Biochemist: The target is the flavodoxin-like domain of NADPH--cytochrome P450 reductase from Saccharomyces cerevisiae.

Target sequence: YLVLYASQTGTAEDYAKKFSKELVAKFNLNVMCADVENYDFESLNDVPVIVSIFISTYGEGDFPDGAVNFEDFICNAEAGALSNLRYNMFGLGNSTYEFFNGAAKKAEKHLSAAGAIRLGKLGEADDGAGTTDEDYMAWKDSIL

Starting minibinder: GLTMSEKMALLRGRIAGMDDMDVITASQYILADALHRLRRETRGLSRDEQRRRELRLRAEFTAMFRALLAEHPRIMARQAAERGA

Modelled complex:
């Protein structure tokens, strides 16, 4: 099982690590947790794993500054380039901004266009409502 | 210390006894360490030069990683057949 995060201030990283620990503790899975920019995302279609993606939104619906290579990769992926990829995704956002969870929604659009299949619903945390923990728990329960 | 390529060569010598996820994890930590070193060494360069060097390092790693993955299932299957015979 692979858990990837794209984080600017560490919140997405914290939830990715929390989720990884739960997978190990409750399901006895062999789990890797890593920053997308320290992972070989070019080979995602080659690995026989399910991937969970934790991604924050910044600016006007932008990816974290530290995730530009990952964004470029999925944006430019050819149709079918990720056809073996099975993933779920939890976005961290704030509903007081115009582009609520824009990075997660952009990532989903690009991954789908490349042939990847999302397992379950897109998770959308809302720091503006103060419900990030509750949103995480609801999403986690829906996909596990 | 060892280069990224040397670390990958040493890992390749050990993969016969590893499951798929352990091979993936060990390989990706080699990349992560190499990226951290490269970023420290290139801090005085332009952003364009930093990106070019990262893309080159990533391309080298991806080629080695794909080759290692392609050999891992065959190596494990061969060893399992030999143990079962």
């Amino acid at each position: 099982y692979l858990v990837l995060y794209a984080s600017q201030t560490g919140t997405a990283e914290d939830y990715a690590k929390k989720f990884s620990k739960e997978l190990v503790a409750k399901f006895n899975l062999n789990v890797m947790c890593a920053d997308v920019e320290n992972y070989d995302f070019e080979s995602l279609n080659d690995v026989p794993v399910i991937v969970s993606i934790f991604i924050s939104t910044y600016g006007e619906g932008d990816f974290p500054d530290g995730a530009v290579n990952f964004e470029d990769f999925i944006c430019n992926a050819e149709a079918g380039a990720l056809s073996n990829l099975r993933y779920n995704m939890f976005g961290l956002g704030n509903s007081t901004y115009e582009f609520f969870n824009g990075a997660a929604k952009k990532a989903e659009k690009h991954l789908s266009a490349a042939g990847a299949i999302r397992l379950g619903k897109l998770g959308e945390a809302d720091d503006g409502a103060g419900t990030t923990d509750e949103d995480y728990m609801a999403w986690k329960d829906s996909i596990l | 210390g060892l280069t990224m390529s040397e670390k990958m060569a040493l890992l390749r010598g050990r993969i016969a006894g590893m499951d798929d996820m352990d091979v993936i994890t060990a390989s990706q930590y080699i990349l992560a360490d190499a990226l951290h070193r490269l970023r420290r060494e290139t801090r005085g360069l332009s952003r364009d030069e930093q990106r070019r060097r990262e893309l080159r390092l990533r391309a080298e790693f991806t080629a080695m990683f794909r080759a290692l993955l392609a050999e891992h299932p065959r190596i494990m299957a061969r060893q399992a057949a030999e143990r079962g015979a």

Structural biologist: All structures and outcomes here are predictions, so real binding may differ.

Biochemist: What does Met21Asn/Arg58His do to the binder?

Structural biologist: Met21 rests against target Tyr1, Asn30 and Met32. Arg58 forms a salt bridge with target Glu37, hydrogen-bonds to the backbone of Glu37 and Tyr39, and touches Phe41. The mutant ranks far worse than the start, with no reliable pose. Losing a hydrophobic contact or arginine's charge and reach could each be responsible.

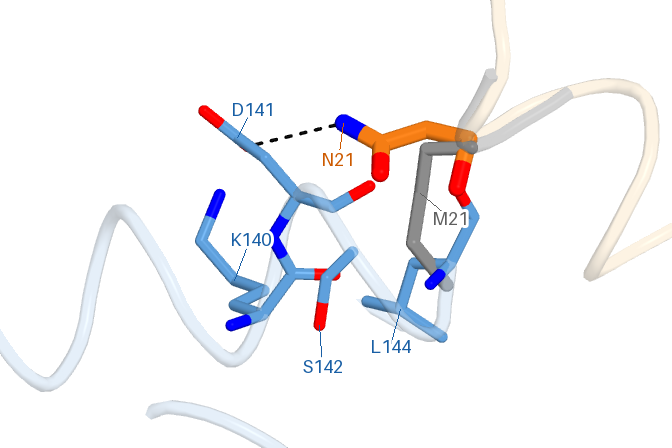
Met21Asn, with the old binder overlaid on the new pose, shows the old side chain in gray, the new in orange, and target Lys140, Asp141, Ser142 and Leu144 in blue. In every panel, a dashed line is a polar contact in that particular model; the text counts only contacts that most of the models share.

Biochemist: What about Thr25Phe/Phe65Arg?

Structural biologist: Thr25 touches target Met32, and Phe65 covers target Ser43 and Val47. This ranks far worse. Phe25 spreads over target Asn30, Val31 and Met32, while Arg65 pairs with target Asp40 but leaves Val47. Binder Met21 and Ile24 shift too, so disturbed packing may outweigh the new salt bridge.

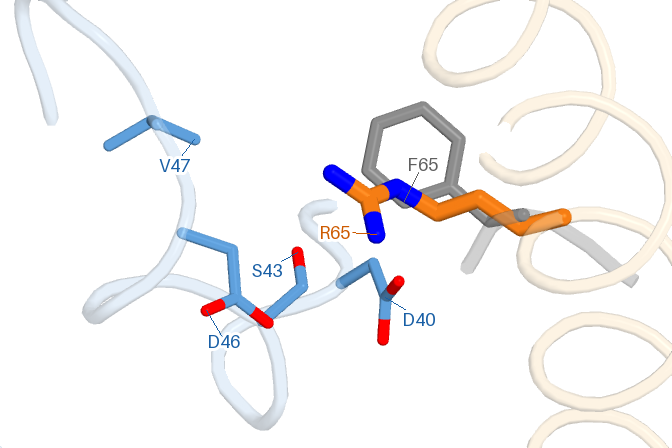
Phe65Arg beside target Asp40, Ser43, Asp46 and Val47.

Biochemist: And Thr25Met/Glu54Asp/Thr62Arg/Ala77Glu?

Structural biologist: Thr25 touches target Met32, Glu54 sits near the like-charged target Glu37, Thr62 hydrogen-bonds to target Asp40, and Ala77 has no steady partner. The combination ranks worse. On the target, Met25 keeps Met32, Asp54 bonds to Asn69, Glu77 grazes Pro48, and Arg62 trades Asp40 for a salt bridge with Glu42. That trade may hurt, as may binder Arg58 losing its salt bridge.

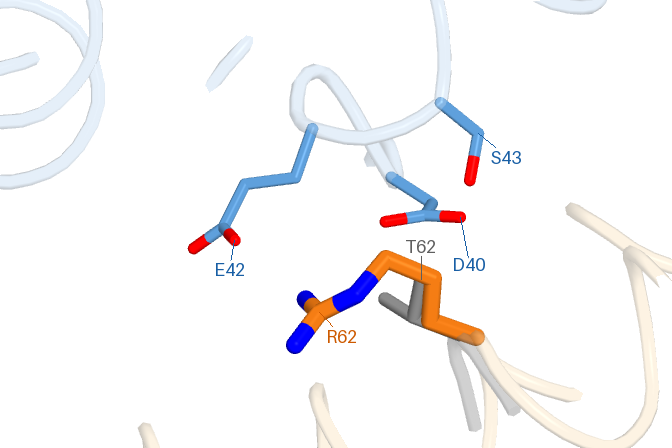
Thr62Arg with target Asp40, Glu42 and Ser43.

Biochemist: How does Gln28Asn fare?

Structural biologist: Gln28, in the binder's second helix, lies against target Met32, Tyr39 and Asp40 and hydrogen-bonds to the Asp40 backbone. The mutant ranks better and becomes the current lead. Asn28 keeps that bond with one less methylene, perhaps allowing a closer fit: binder Ile24, Arg78 and Gln79 now reach target Tyr39, Pro48 and Asp46, respectively.

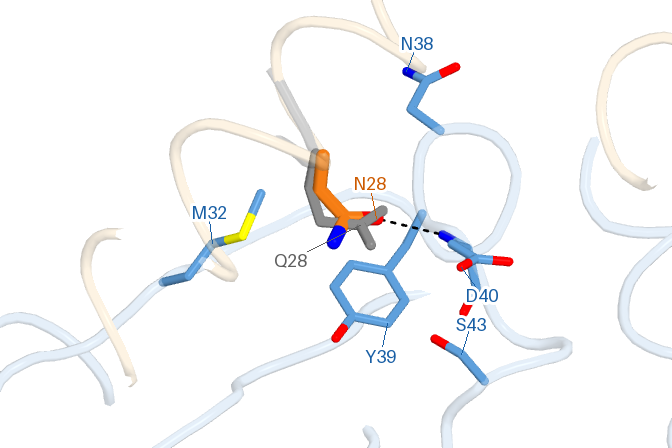
Gln28Asn among target Met32, Asn38, Tyr39, Asp40 and Ser43.

Biochemist: What happens with Gly13Pro/Asn28Gln/Thr62Arg/Phe65Tyr?

Structural biologist: Gly13 has no steady contact, Asn28 and Thr62 bond to target Asp40, and Phe65 covers target Ser43 and Val47. It ranks far worse than the current lead. Gln28 keeps its bond, but Arg62 switches to target Glu42 and Tyr65 loses target Val47. Proline may also distort the first helix, so the blame cannot be assigned.

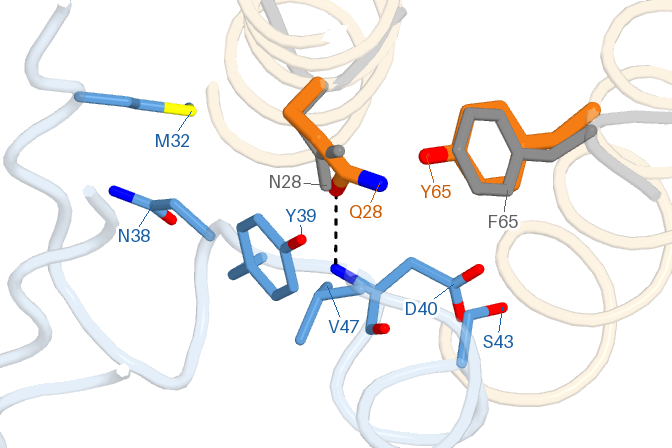
Asn28Gln/Phe65Tyr with target Met32, Tyr39, Asp40, Ser43 and Val47.

Biochemist: And Ser5Ala?

Structural biologist: Ser5, in the first helix, makes no lasting target contact. The ranking hardly moves, and the current lead stays. Alanine finds no partner either, which probably explains the tolerance.

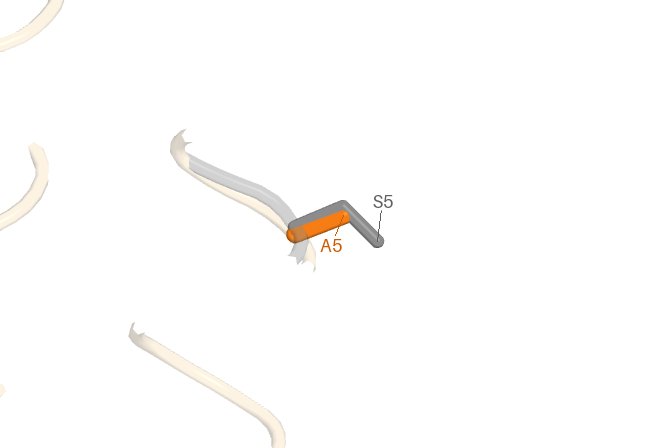
Ser5Ala, with no target residue close enough to draw.

Biochemist: What comes of Ile24Phe/Arg58Leu?

Structural biologist: Ile24 nestles against target Tyr39 and Val47, while Arg58 holds target Glu37, Tyr39 and Phe41. The pair ranks far worse, and its placement is uncertain. Leucine cannot make arginine's polar bonds, and phenylalanine may be too bulky; either could matter.

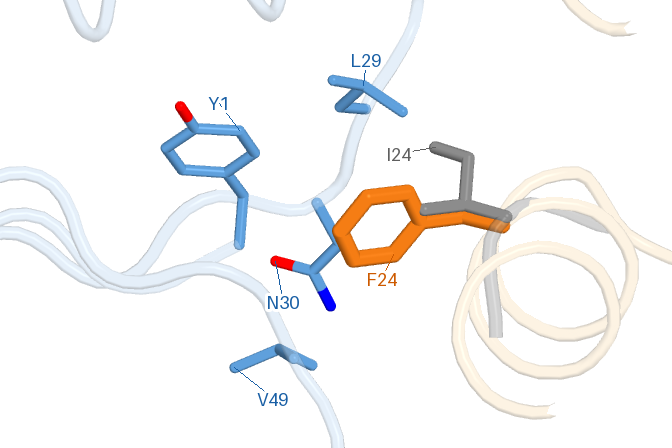
Ile24Phe, with the old binder overlaid on the new pose, near target Tyr1, Leu29, Asn30 and Val49.

Biochemist: How about Ser5Ala/Ser27Ala?

Structural biologist: Neither serine steadily touches the target. This mutant ranks about level and is not kept. Neither alanine makes contact, suggesting that the hydroxyls contribute little.

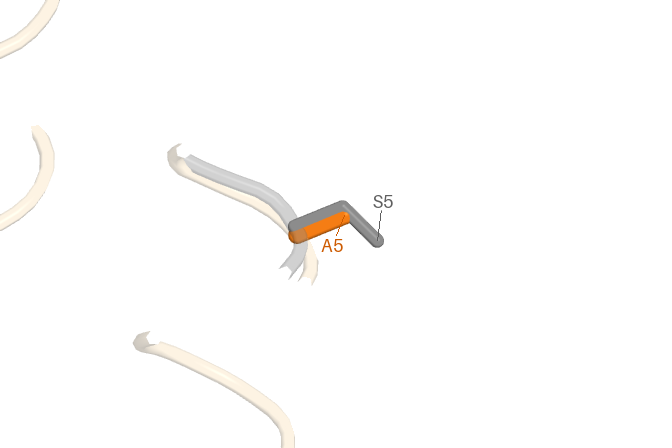
Ser5Ala, without any target residue in drawing range.

Biochemist: What does Asn28Trp/Tyr29Phe/Leu31Trp/Arg78Tyr do?

Structural biologist: Asn28, Tyr29 and Leu31 together cover target Met32, Tyr39 and Asp40, and Arg78 touches target Pro48. The result ranks far worse, without a dependable pose. Tryptophans plausibly overcrowd the middle of the interface, though no substitution is isolated.

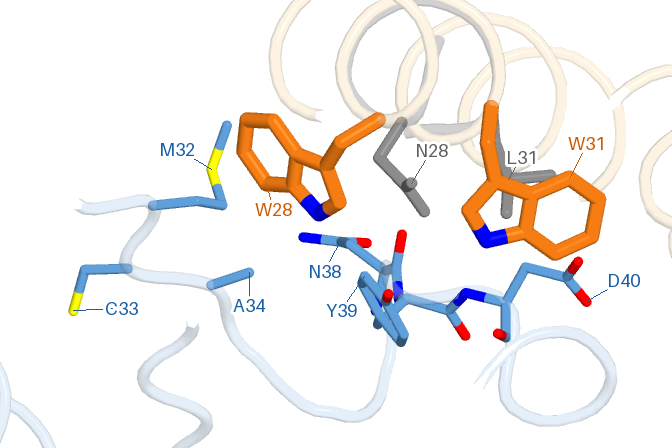
Asn28Trp/Leu31Trp near target Met32, Asn38, Tyr39 and Asp40.

Biochemist: And Asn28Gln/Ala32Met/Thr62Arg/Arg78Glu?

Structural biologist: Asn28 and Thr62 bond to target Asp40, Ala32 grazes target Asn38, and Arg78 meets target Pro48. This ranks far worse. Gln28 retains its bond, the new methionine presses on target Asn38, Arg62 swaps its hydrogen bond for a salt bridge with target Glu42, and Glu78 loses contact. The longer side chains may collectively spoil the fit.

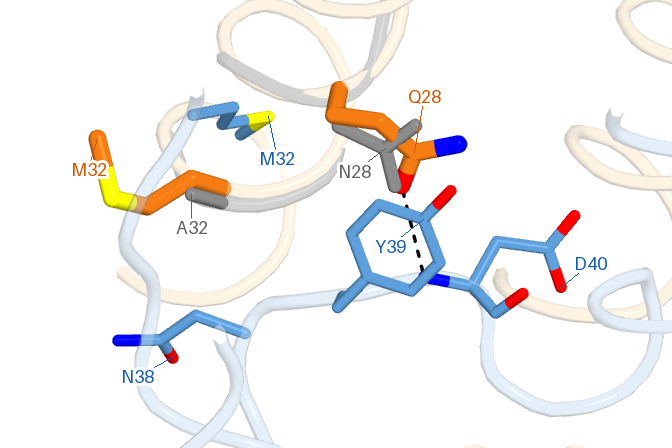
Asn28Gln/Ala32Met beside target Met32, Asn38, Tyr39 and Asp40.

Biochemist: Where does Ser5Ala/Asp20Leu/Ser27Ala/Ala63Arg land?

Structural biologist: None of the original residues has a steady target partner. The mutant ranks slightly better, so all four substitutions enter the current lead. Only Leu20 gains a contact, against target Pro48. Leucine suits that nonpolar ring and may explain the gain, since the alanine pair alone is neutral, but Arg63 could contribute.

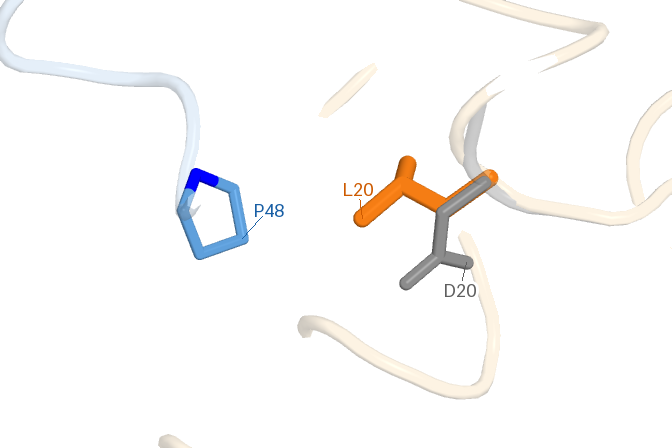
Asp20Leu next to target Pro48.

Biochemist: What about Met21Ser/Leu55Asn?

Structural biologist: Met21 lies on target Tyr1, Asn30 and Met32, while Leu55 only brushes target Asn69. It ranks far worse, with no trustworthy pose. Serine probably cannot fill methionine's space, although Leu55Asn could also unsettle the third helix.

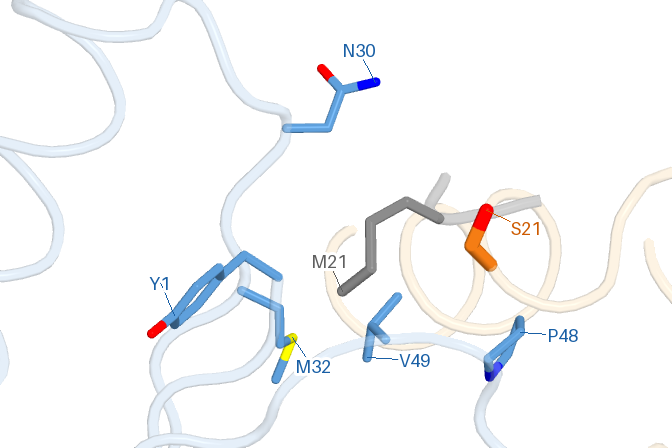
Met21Ser with target Tyr1, Asn30, Met32, Pro48 and Val49.

Biochemist: And Asn28Gln alone?

Structural biologist: Asn28 touches target Met32 and Tyr39 and bonds to the Asp40 backbone. Restoring glutamine ranks far worse and leaves the pose uncertain. The shorter amide seems to fit better, though the contacts do not explain why glutamine is more disruptive here than in the starting binder.

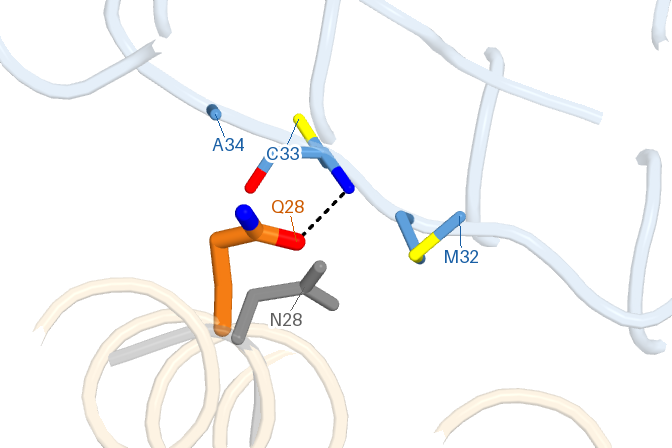
Asn28Gln, with the old binder overlaid on the new pose, near target Met32, Cys33 and Ala34.

Biochemist: How does Thr62Arg do by itself?

Structural biologist: Thr62, in the third helix, hydrogen-bonds to target Asp40. The mutant ranks worse. Arg62 again gives up that bond and pairs with target Glu42, while binder Arg51 loses its salt bridge to target Asp72. A short, well-placed hydroxyl appears more useful here than another positive charge, even on an acidic surface.

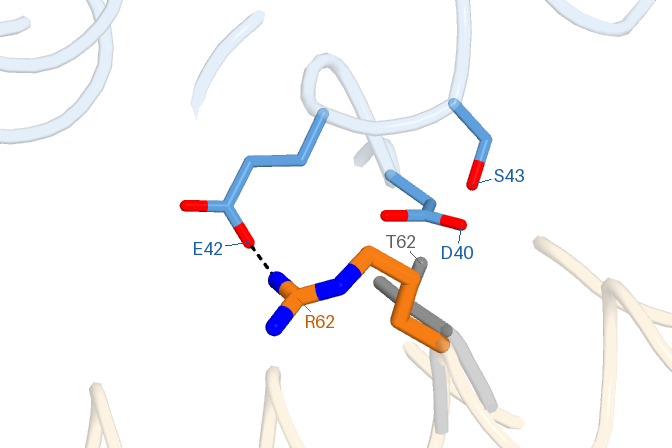
Thr62Arg beside target Asp40, Glu42 and Ser43.

Biochemist: What happens with Tyr29Asp?

Structural biologist: Tyr29 leans on target Met32. The ranking is essentially unchanged, so tyrosine stays. Asp29 only skims that methionine, while binder Arg83 picks up target Pro48. The ring's contact may be dispensable, or its loss offset.

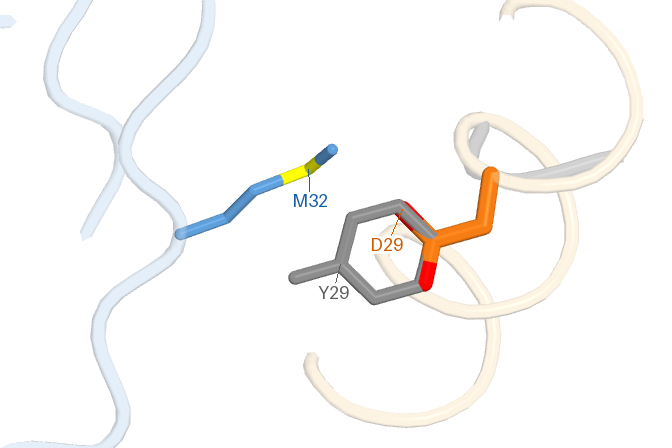
Tyr29Asp near target Met32.

Biochemist: And Ala32Leu?

Structural biologist: Ala32 just brushes target Asn38. Leucine ranks far worse. It presses against that asparagine, but binder Asn28 loses its bond to target Asp40, and binder Thr25 and Tyr29 leave target Met32. The extra bulk probably levers the second helix out of place.

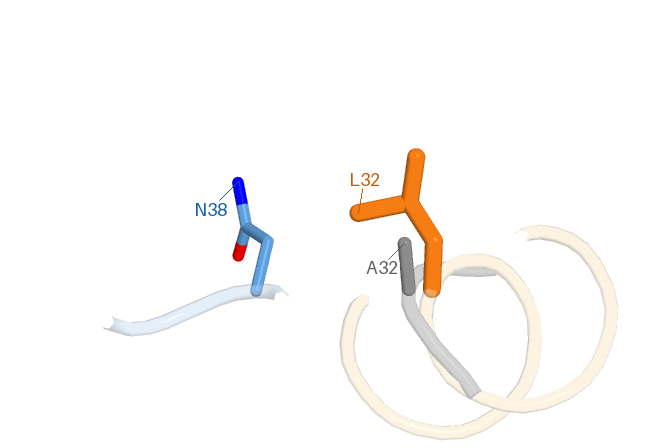
Ala32Leu beside target Asn38.

Biochemist: What does Glu54Gln do?

Structural biologist: Glu54 hydrogen-bonds to target Asn69 and sits near the negative target Glu37. The mutant ranks about the same and is not adopted. Gln54 keeps the bond without the charge, suggesting that the repulsion costs little.

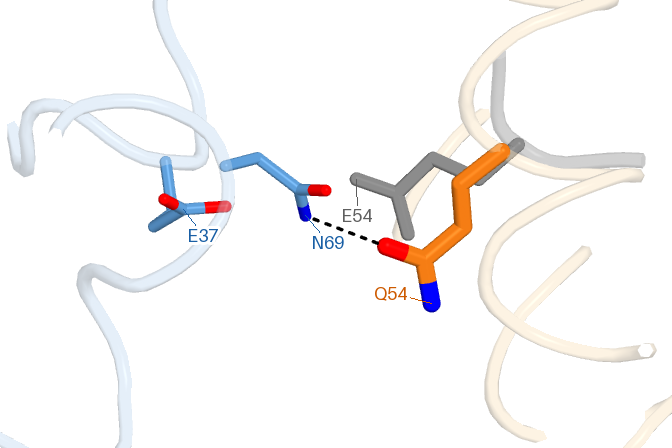
Glu54Gln with target Glu37 and Asn69.

Biochemist: How about Arg56Glu/Pro73Ala?

Structural biologist: Both residues lie in the third helix without steady target contacts. This ranks better and becomes the current lead. Neither replacement gains a partner, so contacts do not explain it. Removing proline might steady the helix, or glutamate might ease repulsion among the binder's arginines.

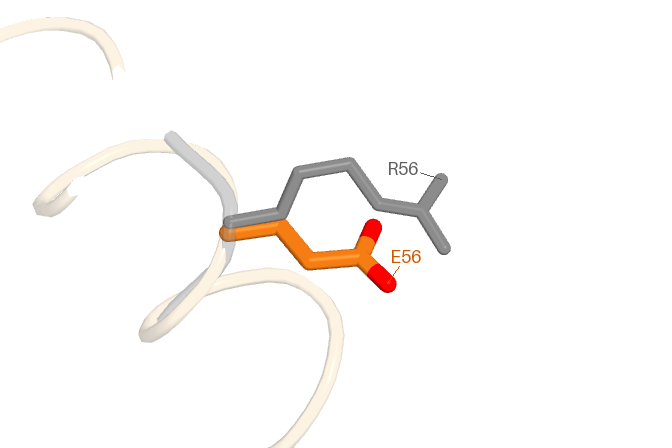
Arg56Glu, with no target residue near enough to show.

Biochemist: Which design is best overall?

Structural biologist: That one, carrying Ser5Ala/Asp20Leu/Ser27Ala/Gln28Asn/Arg56Glu/Ala63Arg/Pro73Ala. It ranks far better than the start, and its interface is predicted with confidence.

Final sequence: GLTMAEKMALLRGRIAGMDLMDVITAANYILADALHRLRRETRGLSRDEQRRRELELRAEFTRMFRALLAEHARIMARQAAERGA

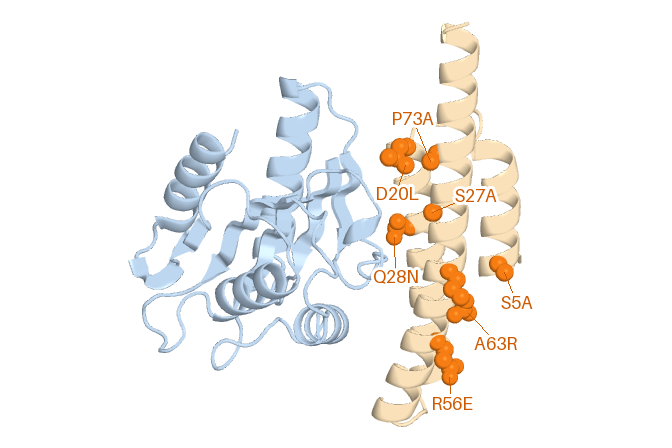
The final complex, with the target pale blue, the binder pale orange, and side chains that differ from the start as orange spheres.

Biochemist: So what does this target want from a binder?

Structural biologist: The predictions favor two closely fitted helices. On the binder's second helix, hydrophobic Leu20, Met21, Ile24 and Leu31 cover target Pro48, Tyr1, Met32, Val47 and Tyr39. Single substitutions support a short amide at binder position 28, bonding to the target Asp40 backbone, and a small residue at 32, opposite target Asn38.

On the third helix, they favor Thr62's hydroxyl for target Asp40. Binder Arg51, Arg58 and Arg66 pair with target Asp72, Glu37 and Asp46, respectively, and Phe65 covers target Ser43 and Val47. Binder Met21, Ile24, Arg58 and Phe65 look worth keeping, though that evidence comes only from combined substitutions. Positions outside the interface can also improve the ranking.

The predictions disfavor added bulk at binder positions 28 and 32, and new salt bridges that cost an existing hydrogen bond or hydrophobic contact.